Engineer: The target is the bacterial enzyme 6-carboxy-5,6,7,8-tetrahydropterin synthase.

Target sequence: MKKRLTKIELFKQAMNFSAGHFTIFSDSERENLHGHSFSVYVMFEAEVTNNGMTFDYGIYKEIILNICQFLDEVFLLPLKNPYLKIEEFDEYIYALFNGGKEKIPFLKRDVKLLPVRNITVEELSHWFLQQLLVNVQENQEHLIQTIEVKIFSGPGQSGSSFWSKK

Starting nanobody, numbered sequentially: EVQLVESGGGVVQPGGSLRLSCAASGFTISFAIMYWYRQAAGIERELIATIANDGDTSYVDSVKGRFTISRDNSENTMYLQMNSLRAEDTGLYYCARDVFTSRQYFYWGQGTLVTVSS

Here is the predicted structure of the unmutated complex.
């Protein structure tokens, strides 16, 4: 029953977000605060129907853009990093590092907390992929066989995450 | 057609426990990343816990060790077990899932009220 597969790639210029971050290397080493214009590439591998079509990938174009807007113009902090403690106090979020010796204040509105281990292209691509999978499953997209999300932190620098149908 | 209905809120003394439920319909809860938020009077909603589709969980530090997020896929229901409750835990508790439309990023339930007072 398996038929011809094709790849649908979504990599529009608008699929980007500017966000601040730092990578954490150990209990005492991290980058200074900085940011990137992250670019997002998504590929769907899907079966082609007898009508020469796959699925309505236009829906996913809009979802990708909305996720990018959600991540745009904020500082990203990881909820699941063992070396970073997040404390809220009044209208502030404090990132505590190096056993509490380093304390970085943010306004709550300037921060997005993500359920990831580190703010890296490896983790961002995985998180982004999970958002797409919710929609793929809700829409019952049975023709889709694989999905790749690739996130670029700059030209030539990227990380990917993959999903495959069982 | 997506619906999230919270229940289990109530009045409890400091140090007490409550278990909140979030019944989901219109989607399969185990395929979504699910969230608990809370909102005290006059404050923005704040994230407190997440559960990923693979069952992995995360918590803000203010609730770590006291709250446990879980789900029962056969009942399509998410839970929040709240132990060692404090007065600052008082608020309206919402379950949510991501949707990422041009108008909103989350589907929200209606909320269930938790009051911690002696």

All structures and outcomes here are computed rather than measured, with changes in binding reflecting how a structure prediction model scores each variant's interface.

What do p.Gly26Arg and p.Thr50Glu do to the binder?

Analyst: They are predicted to be very damaging, leaving no reliable placement on the target. In the starting binder, Gly26 in CDR1 grazes target Glu138, and Thr50 in CDR2 rests against target Pro115. A charged glutamate may suit that nonpolar ring poorly, though losing the flexible glycine could also matter.

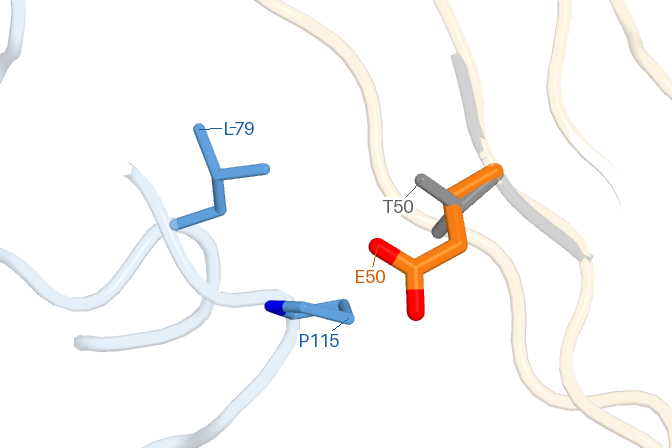
Binder p.Thr50Glu is overlaid on the earlier pose near target Leu79 and Pro115, with the old side chain gray, the new one orange and target residues blue. Dashes in these pictures mark polar contacts in a single prediction; the text counts only contacts that most of the models share.

Engineer: What about p.Ser58Leu with p.Phe100Ile?

Analyst: That design ranks far lower, and its docking is uncertain. Binder Ser58 in CDR2 originally lies against target Lys80. Phe100 in CDR3 nestles among target Asn66, Ile67, Phe70, Trp127 and Gln131, with a backbone hydrogen bond to Asn66. Isoleucine is also hydrophobic, but probably cannot fill the space of a flat ring.

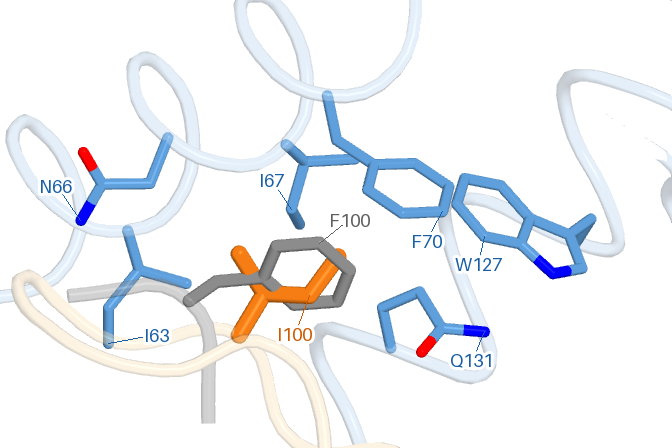
Binder p.Phe100Ile is shown with target Asn66, Ile67, Phe70, Trp127 and Gln131.

Engineer: And p.Phe31Asn with p.Phe100Leu?

Analyst: It comes out far behind in the prediction, with no dependable pose. The binder gives up the CDR1 ring that meets target Gln137, along with the ring at 100. Leucine may be no better a substitute than isoleucine, although the paired change prevents assigning blame.

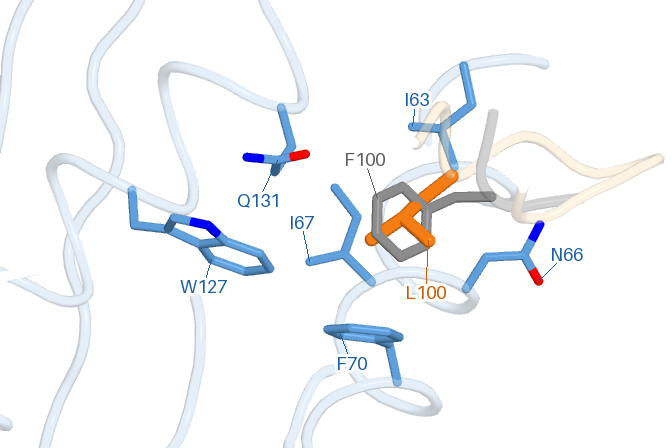
Binder p.Phe100Leu is shown with target Ile67, Phe70, Trp127 and Gln131.

Engineer: How do p.Ala32Val and p.Tyr105Phe fare?

Analyst: They are predicted to be advantageous, and this design becomes the running best. Binder Val32 in CDR1 keeps alanine's contact with target Val134 while offering more nonpolar surface. In CDR3, Tyr105 leans on target Phe70, whereas Phe105, lacking the hydroxyl, also reaches target Asn66 and Gln69. Either mutation could improve the fit.

Elsewhere, binder Ile43 and Thr101 gain contacts with target Asp90 and Ile63, respectively, and binder Asp61 forms a hydrogen bond between its backbone and that of target Ile86. Binder Asn53 loses its hydrogen bond to target Gln130.

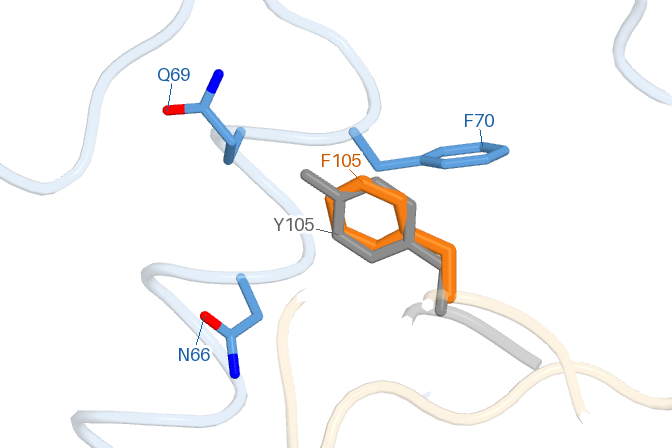
Binder p.Tyr105Phe appears beside target Asn66, Gln69 and Phe70.

Engineer: Carrying those forward, what happens with p.Ile33Val and p.Tyr59Leu?

Analyst: The design is far inferior by the score and cannot be placed reliably. Binder Ile33 in CDR1 only brushes target Trp127 and Gln131, as Tyr59 in CDR2 does target Leu79. Such faint contacts do not explain so large a drop.

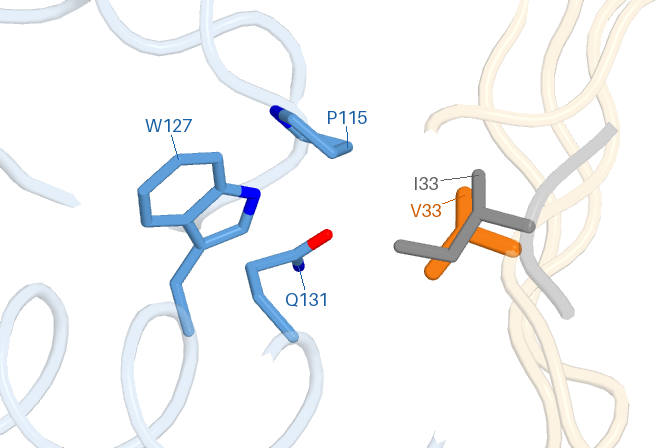
Binder p.Ile33Val is shown with target Pro115, Trp127 and Gln131.

Engineer: What about p.Phe31Thr and p.Phe105Ser?

Analyst: The pair ranks far lower, with the binding mode unresolved. Small polar side chains replace the rings that meet target Gln137 and the helical patch of Asn66, Gln69 and Phe70. Serine at 105 probably covers too little of that patch, but its effect is not isolated.

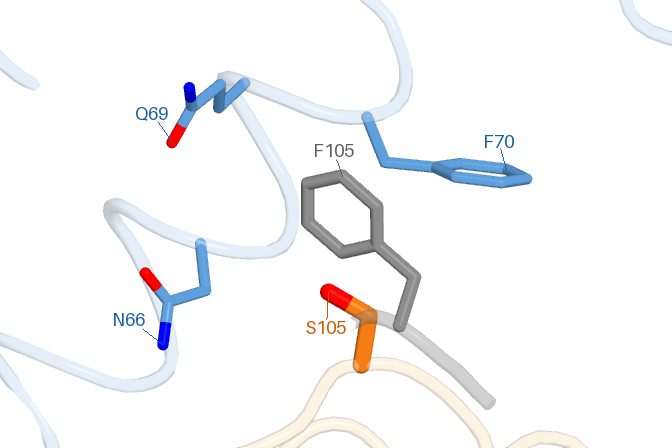
Binder p.Phe105Ser appears beside target Asn66, Gln69 and Phe70.

Engineer: How does p.Ser58Arg do with p.Arg97Met?

Analyst: Together they are predicted to be severely damaging, and no trustworthy complex emerges. Arginine at binder position 58 would bring a positive charge beside target Lys80. Methionine at 97 in CDR3 cannot keep arginine's salt bridge to target Glu138. Either electrostatic change could be responsible.

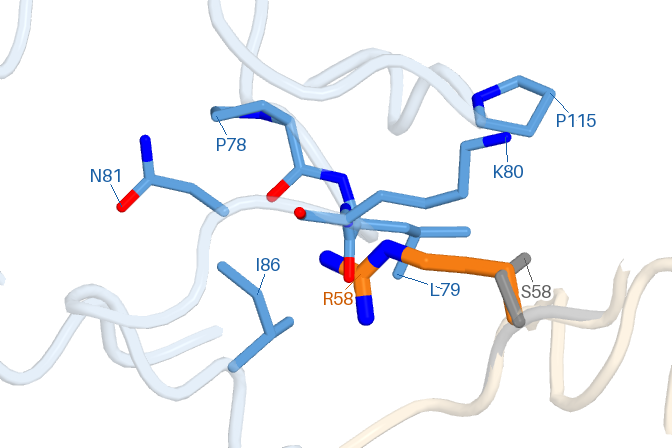
Binder p.Ser58Arg is overlaid on the earlier pose near target Leu79, Lys80, Ile86 and Pro115.

Engineer: And p.Phe27Trp with p.Ser102Arg?

Analyst: That comes out behind the running best. Binder position 27 in CDR1 skims target Glu138 with either ring. Ser102 in CDR3 grazes target Asn66, and arginine adds only a faint touch on target Glu62. Meanwhile, binder Arg103 loses its hydrogen bonds to target Asn66 and Gln69 and its packing against Asn66, so the adjacent positive charge may disturb the loop.

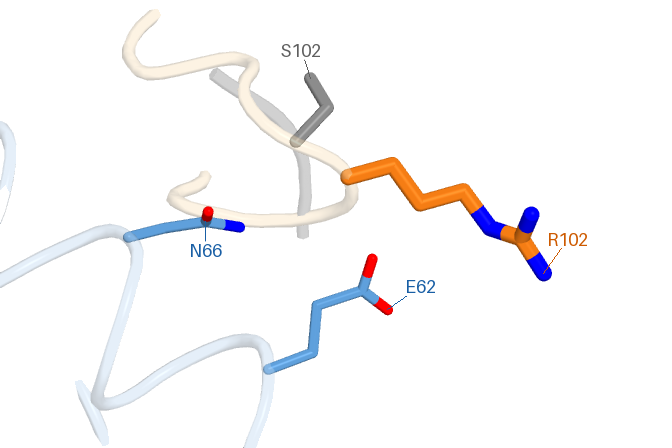
Binder p.Ser102Arg is shown with target Glu62 and Asn66.

Engineer: What is predicted for p.Phe100Leu plus p.Thr101Glu?

Analyst: It ranks far lower and has no convincing placement. Besides removing the ring at 100, it puts a charge where binder Thr101 meets the hydrophobic target Ile63. Both changes plausibly spoil the fit of CDR3 against that helix.

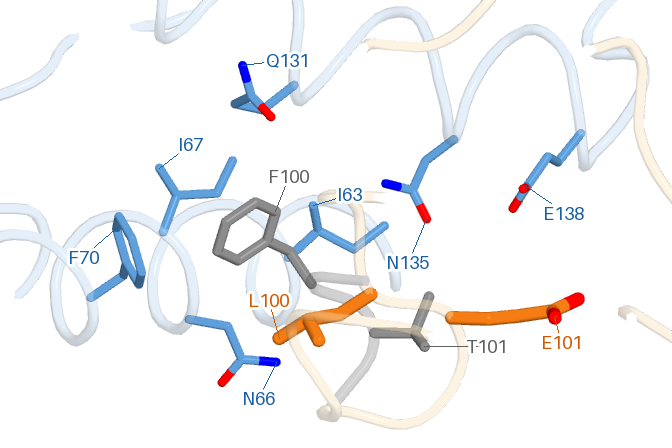
Binder p.Phe100Leu and p.Thr101Glu are shown with target Ile63, Asn66, Ile67, Phe70 and Gln131.

Engineer: How about p.Arg103Leu and p.Phe105Gln?

Analyst: This design is much inferior by the score, and its pose is uncertain. Leucine cannot supply the side-chain hydrogen bonding that Arg103 offers target Asn66 and Gln69, and glutamine removes the ring beside target Phe70. As with serine, a polar replacement at 105 accompanies a large drop, suggesting that the ring matters.

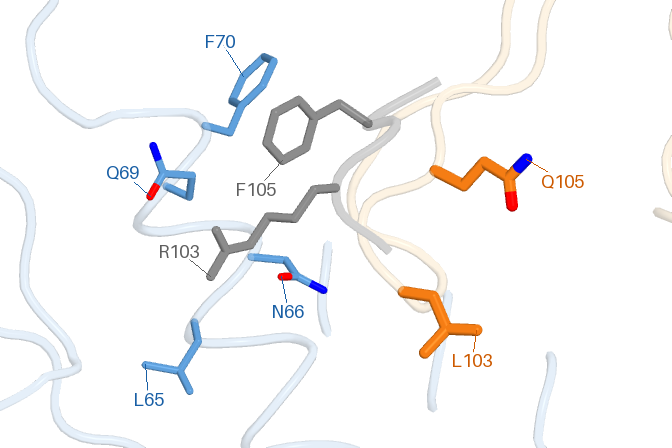
Binder p.Arg103Leu and p.Phe105Gln are overlaid on the earlier pose near target Leu65, Asn66, Gln69 and Phe70.

Engineer: What do p.Ile33Leu and p.Asp98Leu do?

Analyst: They come out ahead in the prediction, and both enter the running best. Binder position 33 trades its faint contacts for packing against target Pro115. In CDR3, Asp98 hardly reaches target Gln131, whereas Leu98 settles against target Phe70. Both leucines meet nonpolar rings, a plausible source of the gain.

The framework contacts shift too: binder Glu44 meets target Glu91, and the binder's Arg45 backbone hydrogen-bonds to target Lys108. The binder loses Glu46's salt bridge to that lysine, Asp61's backbone pairing with target Ile86, and Thr101's contact with target Ile63.

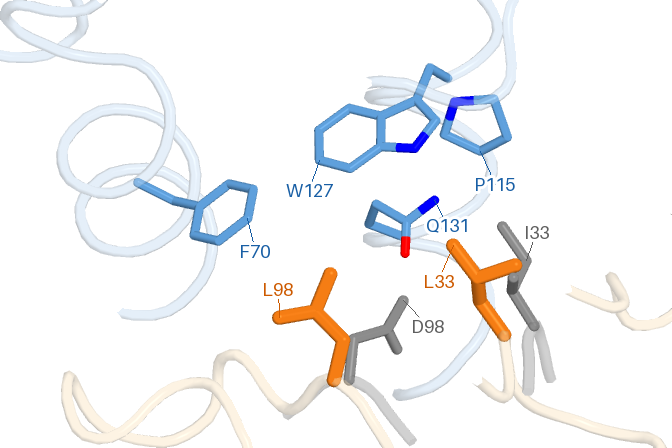
Binder p.Ile33Leu and p.Asp98Leu appear with target Phe70, Pro115, Trp127 and Gln131.

Engineer: From there, what about p.Asn53Phe and p.Phe100Asn?

Analyst: They are predicted to be very damaging. Binder position 53 in CDR2 goes from grazing target Gln130 to resting on it. Asn100 keeps the backbone hydrogen bond to target Asn66 and the contact with Ile67, and adds hydrogen bonds to target Asn135 and the Gln131 backbone. However, it no longer lies against target Phe70 or Trp127, and some framework contacts disappear. New polar bonds apparently do not make up for the lost aromatic packing.

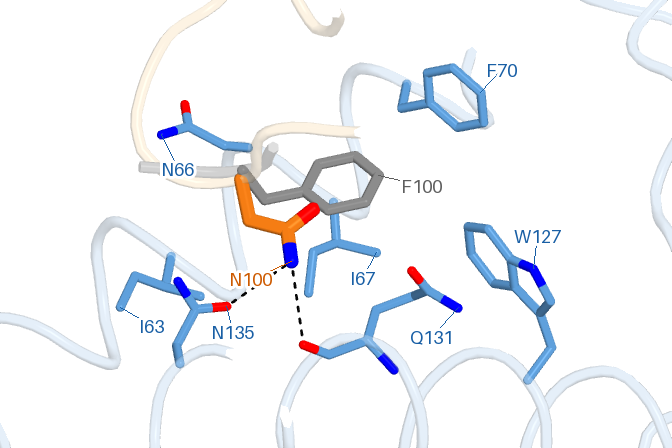
Binder p.Phe100Asn is shown with target Asn66, Ile67, Phe70, Trp127, Gln131 and Asn135.

Engineer: And p.Phe105Ala with p.Phe106Arg?

Analyst: That design ranks far lower. Both binder rings originally press against target Phe70. Ala105 has no persistent contact, and Arg106 only brushes that residue. Other CDR3 contacts appear, including binder Val99 against target Val134, but they seem a poor exchange for covering Phe70.

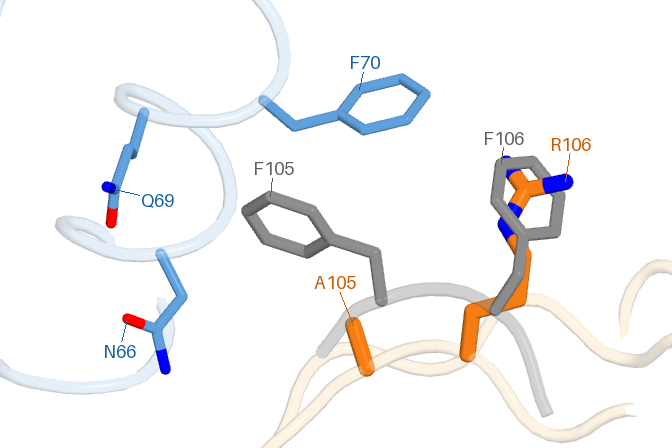
Binder p.Phe105Ala and p.Phe106Arg appear beside target Asn66, Gln69 and Phe70.

Engineer: How do p.Leu98His and p.Gln104Arg fare?

Analyst: The design is superior by the score and becomes the running best. Binder His98 keeps leucine's contact with target Phe70 and also reaches target Trp127, which binder Phe100 relinquishes. A flat imidazole may suit these aromatic neighbors. Position 104 in CDR3 has no lasting contact before or after, although a contribution from arginine cannot be excluded.

Binder Thr50 again meets target Pro115, Glu46 recovers its salt bridge to target Lys108, and Asp61 regains its backbone pairing with target Ile86. The contacts gained earlier by binder Glu44 and Arg45 go.

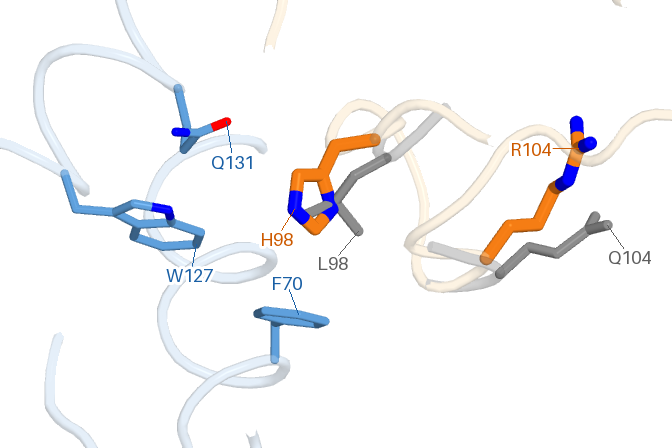
Binder p.Leu98His and p.Gln104Arg are shown with target Phe70, Trp127 and Gln131.

Engineer: On that background, what about p.Thr50Arg and p.Arg103Tyr?

Analyst: They come out far behind, without a reliable docking. A long, charged side chain replaces threonine beside target Pro115, and a rigid ring replaces the arginine bonded to target Asn66 and Gln69. Designs with either charge at binder position 50 fare badly, hinting that it needs something small and neutral, though each carries another mutation.

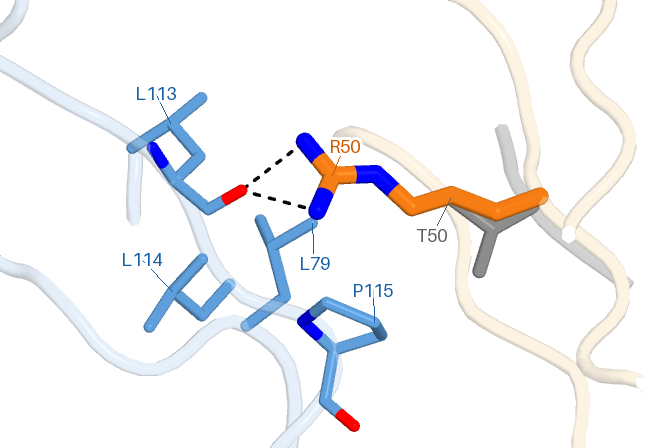
Binder p.Thr50Arg is shown with target Leu79, Leu113, Leu114 and Pro115.

Engineer: What happens with p.Arg103Met and p.Phe106Tyr?

Analyst: They are predicted to be tolerated, ranking about level, so the running best stays. Binder Met103 still lies against target Gln69 but lacks arginine's hydrogen bonds, which suggests those are dispensable here. Tyr106 keeps a ring on target Phe70. Binder Phe31 also loses its contact with target Gln137.

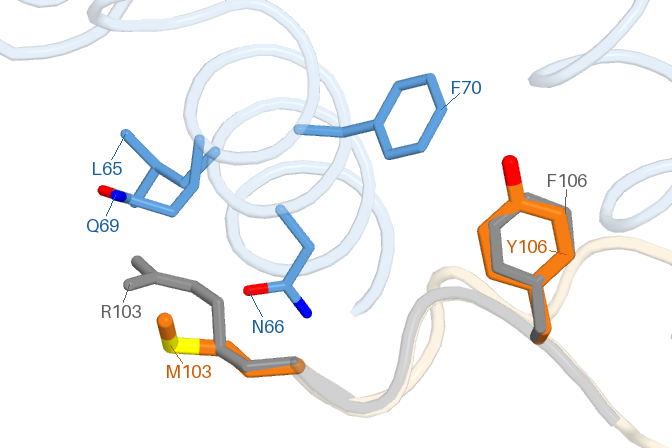
Binder p.Arg103Met and p.Phe106Tyr appear with target Leu65, Asn66, Gln69 and Phe70.

Engineer: And p.Phe31Ala with p.Leu33Trp?

Analyst: That comes out about even and is not carried forward. Binder Ala31 only skims target Val134 and Gln137, while Trp33 keeps the contact with target Pro115 and adds Gln130. Binder Leu47 parts from target Leu113. Either the ring at 31 matters little, or tryptophan offsets its loss.

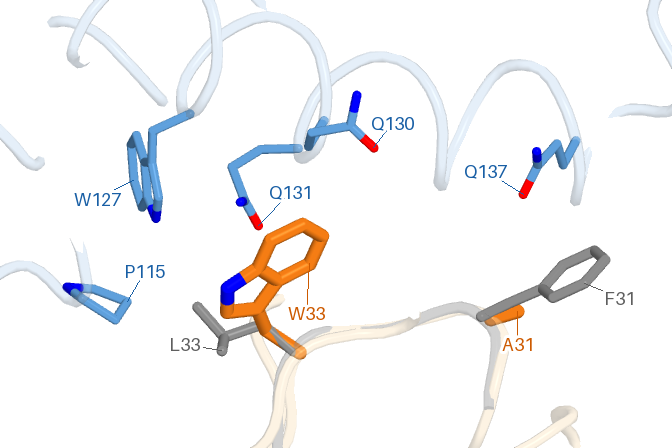
Binder p.Leu33Trp and p.Phe31Ala are shown with target Pro115, Trp127, Gln130, Gln131 and Gln137.

Engineer: How do p.Phe100Leu and p.Thr101Glu do with binder His98 in place?

Analyst: Again they rank far lower, with no credible pose. Although His98 now covers target Trp127, binder Phe100 still meets target Asn66, Ile67, Phe70 and Gln131, and Thr101 touches target Ile63. Losing the ring while adding a charge seems just as unsuitable here.

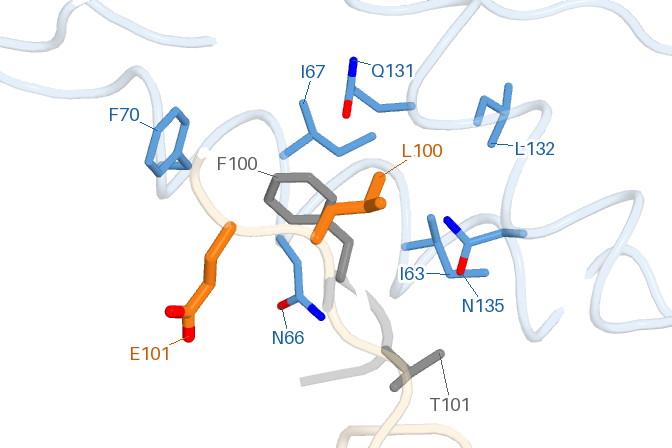
Binder p.Phe100Leu and p.Thr101Glu appear with target Ile63, Asn66, Ile67, Phe70 and Gln131.

Engineer: Which design is best overall?

Analyst: The one carrying p.Ala32Val, p.Ile33Leu, p.Asp98His, p.Gln104Arg and p.Tyr105Phe. It ranks far higher than the start, and its interface is predicted with confidence.

Its sequence is: EVQLVESGGGVVQPGGSLRLSCAASGFTISFVLMYWYRQAAGIERELIATIANDGDTSYVDSVKGRFTISRDNSENTMYLQMNSLRAEDTGLYYCARHVFTSRRFFYWGQGTLVTVSS

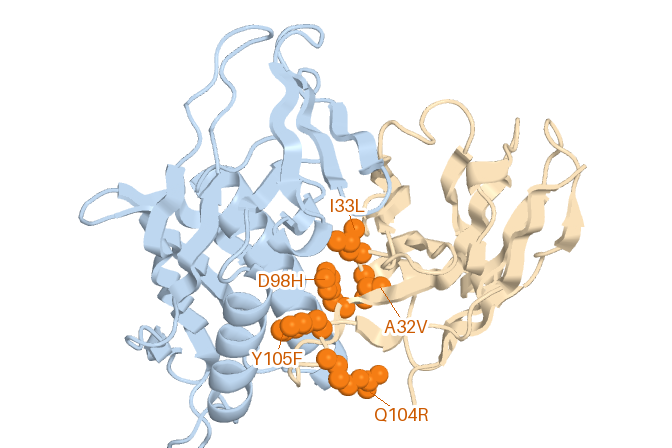
The whole complex shows the target in pale blue and the binder in pale orange, with side chains that differ from the start as orange spheres.

Engineer: So what does this target want from a binder?

Analyst: The predictions favor a cluster of CDR3 rings around target Phe70: histidine at binder position 98, phenylalanine at 100 and 105, and phenylalanine or tyrosine at 106. They also favor nonpolar side chains at 32 and 33, against target Val134 and Pro115. Position 103 accepts arginine or methionine, both long and flexible, along target Gln69.

Around that core, the best design keeps salt bridges from binder Glu46, Asp56 and Arg97 to target Lys108, Lys80 and Glu138, respectively. Its framework also contributes Leu47 against target Leu79 and Leu113, and Asp61 bonded to the target strand at Ile86.

The predictions disfavor removing the rings at binder positions 100, 105 or 106, adding charge at 50 or 101, and enlarging Ser58. Because the mutations come in pairs, each preference is an inference, and keeping Phe100 has the most consistent support.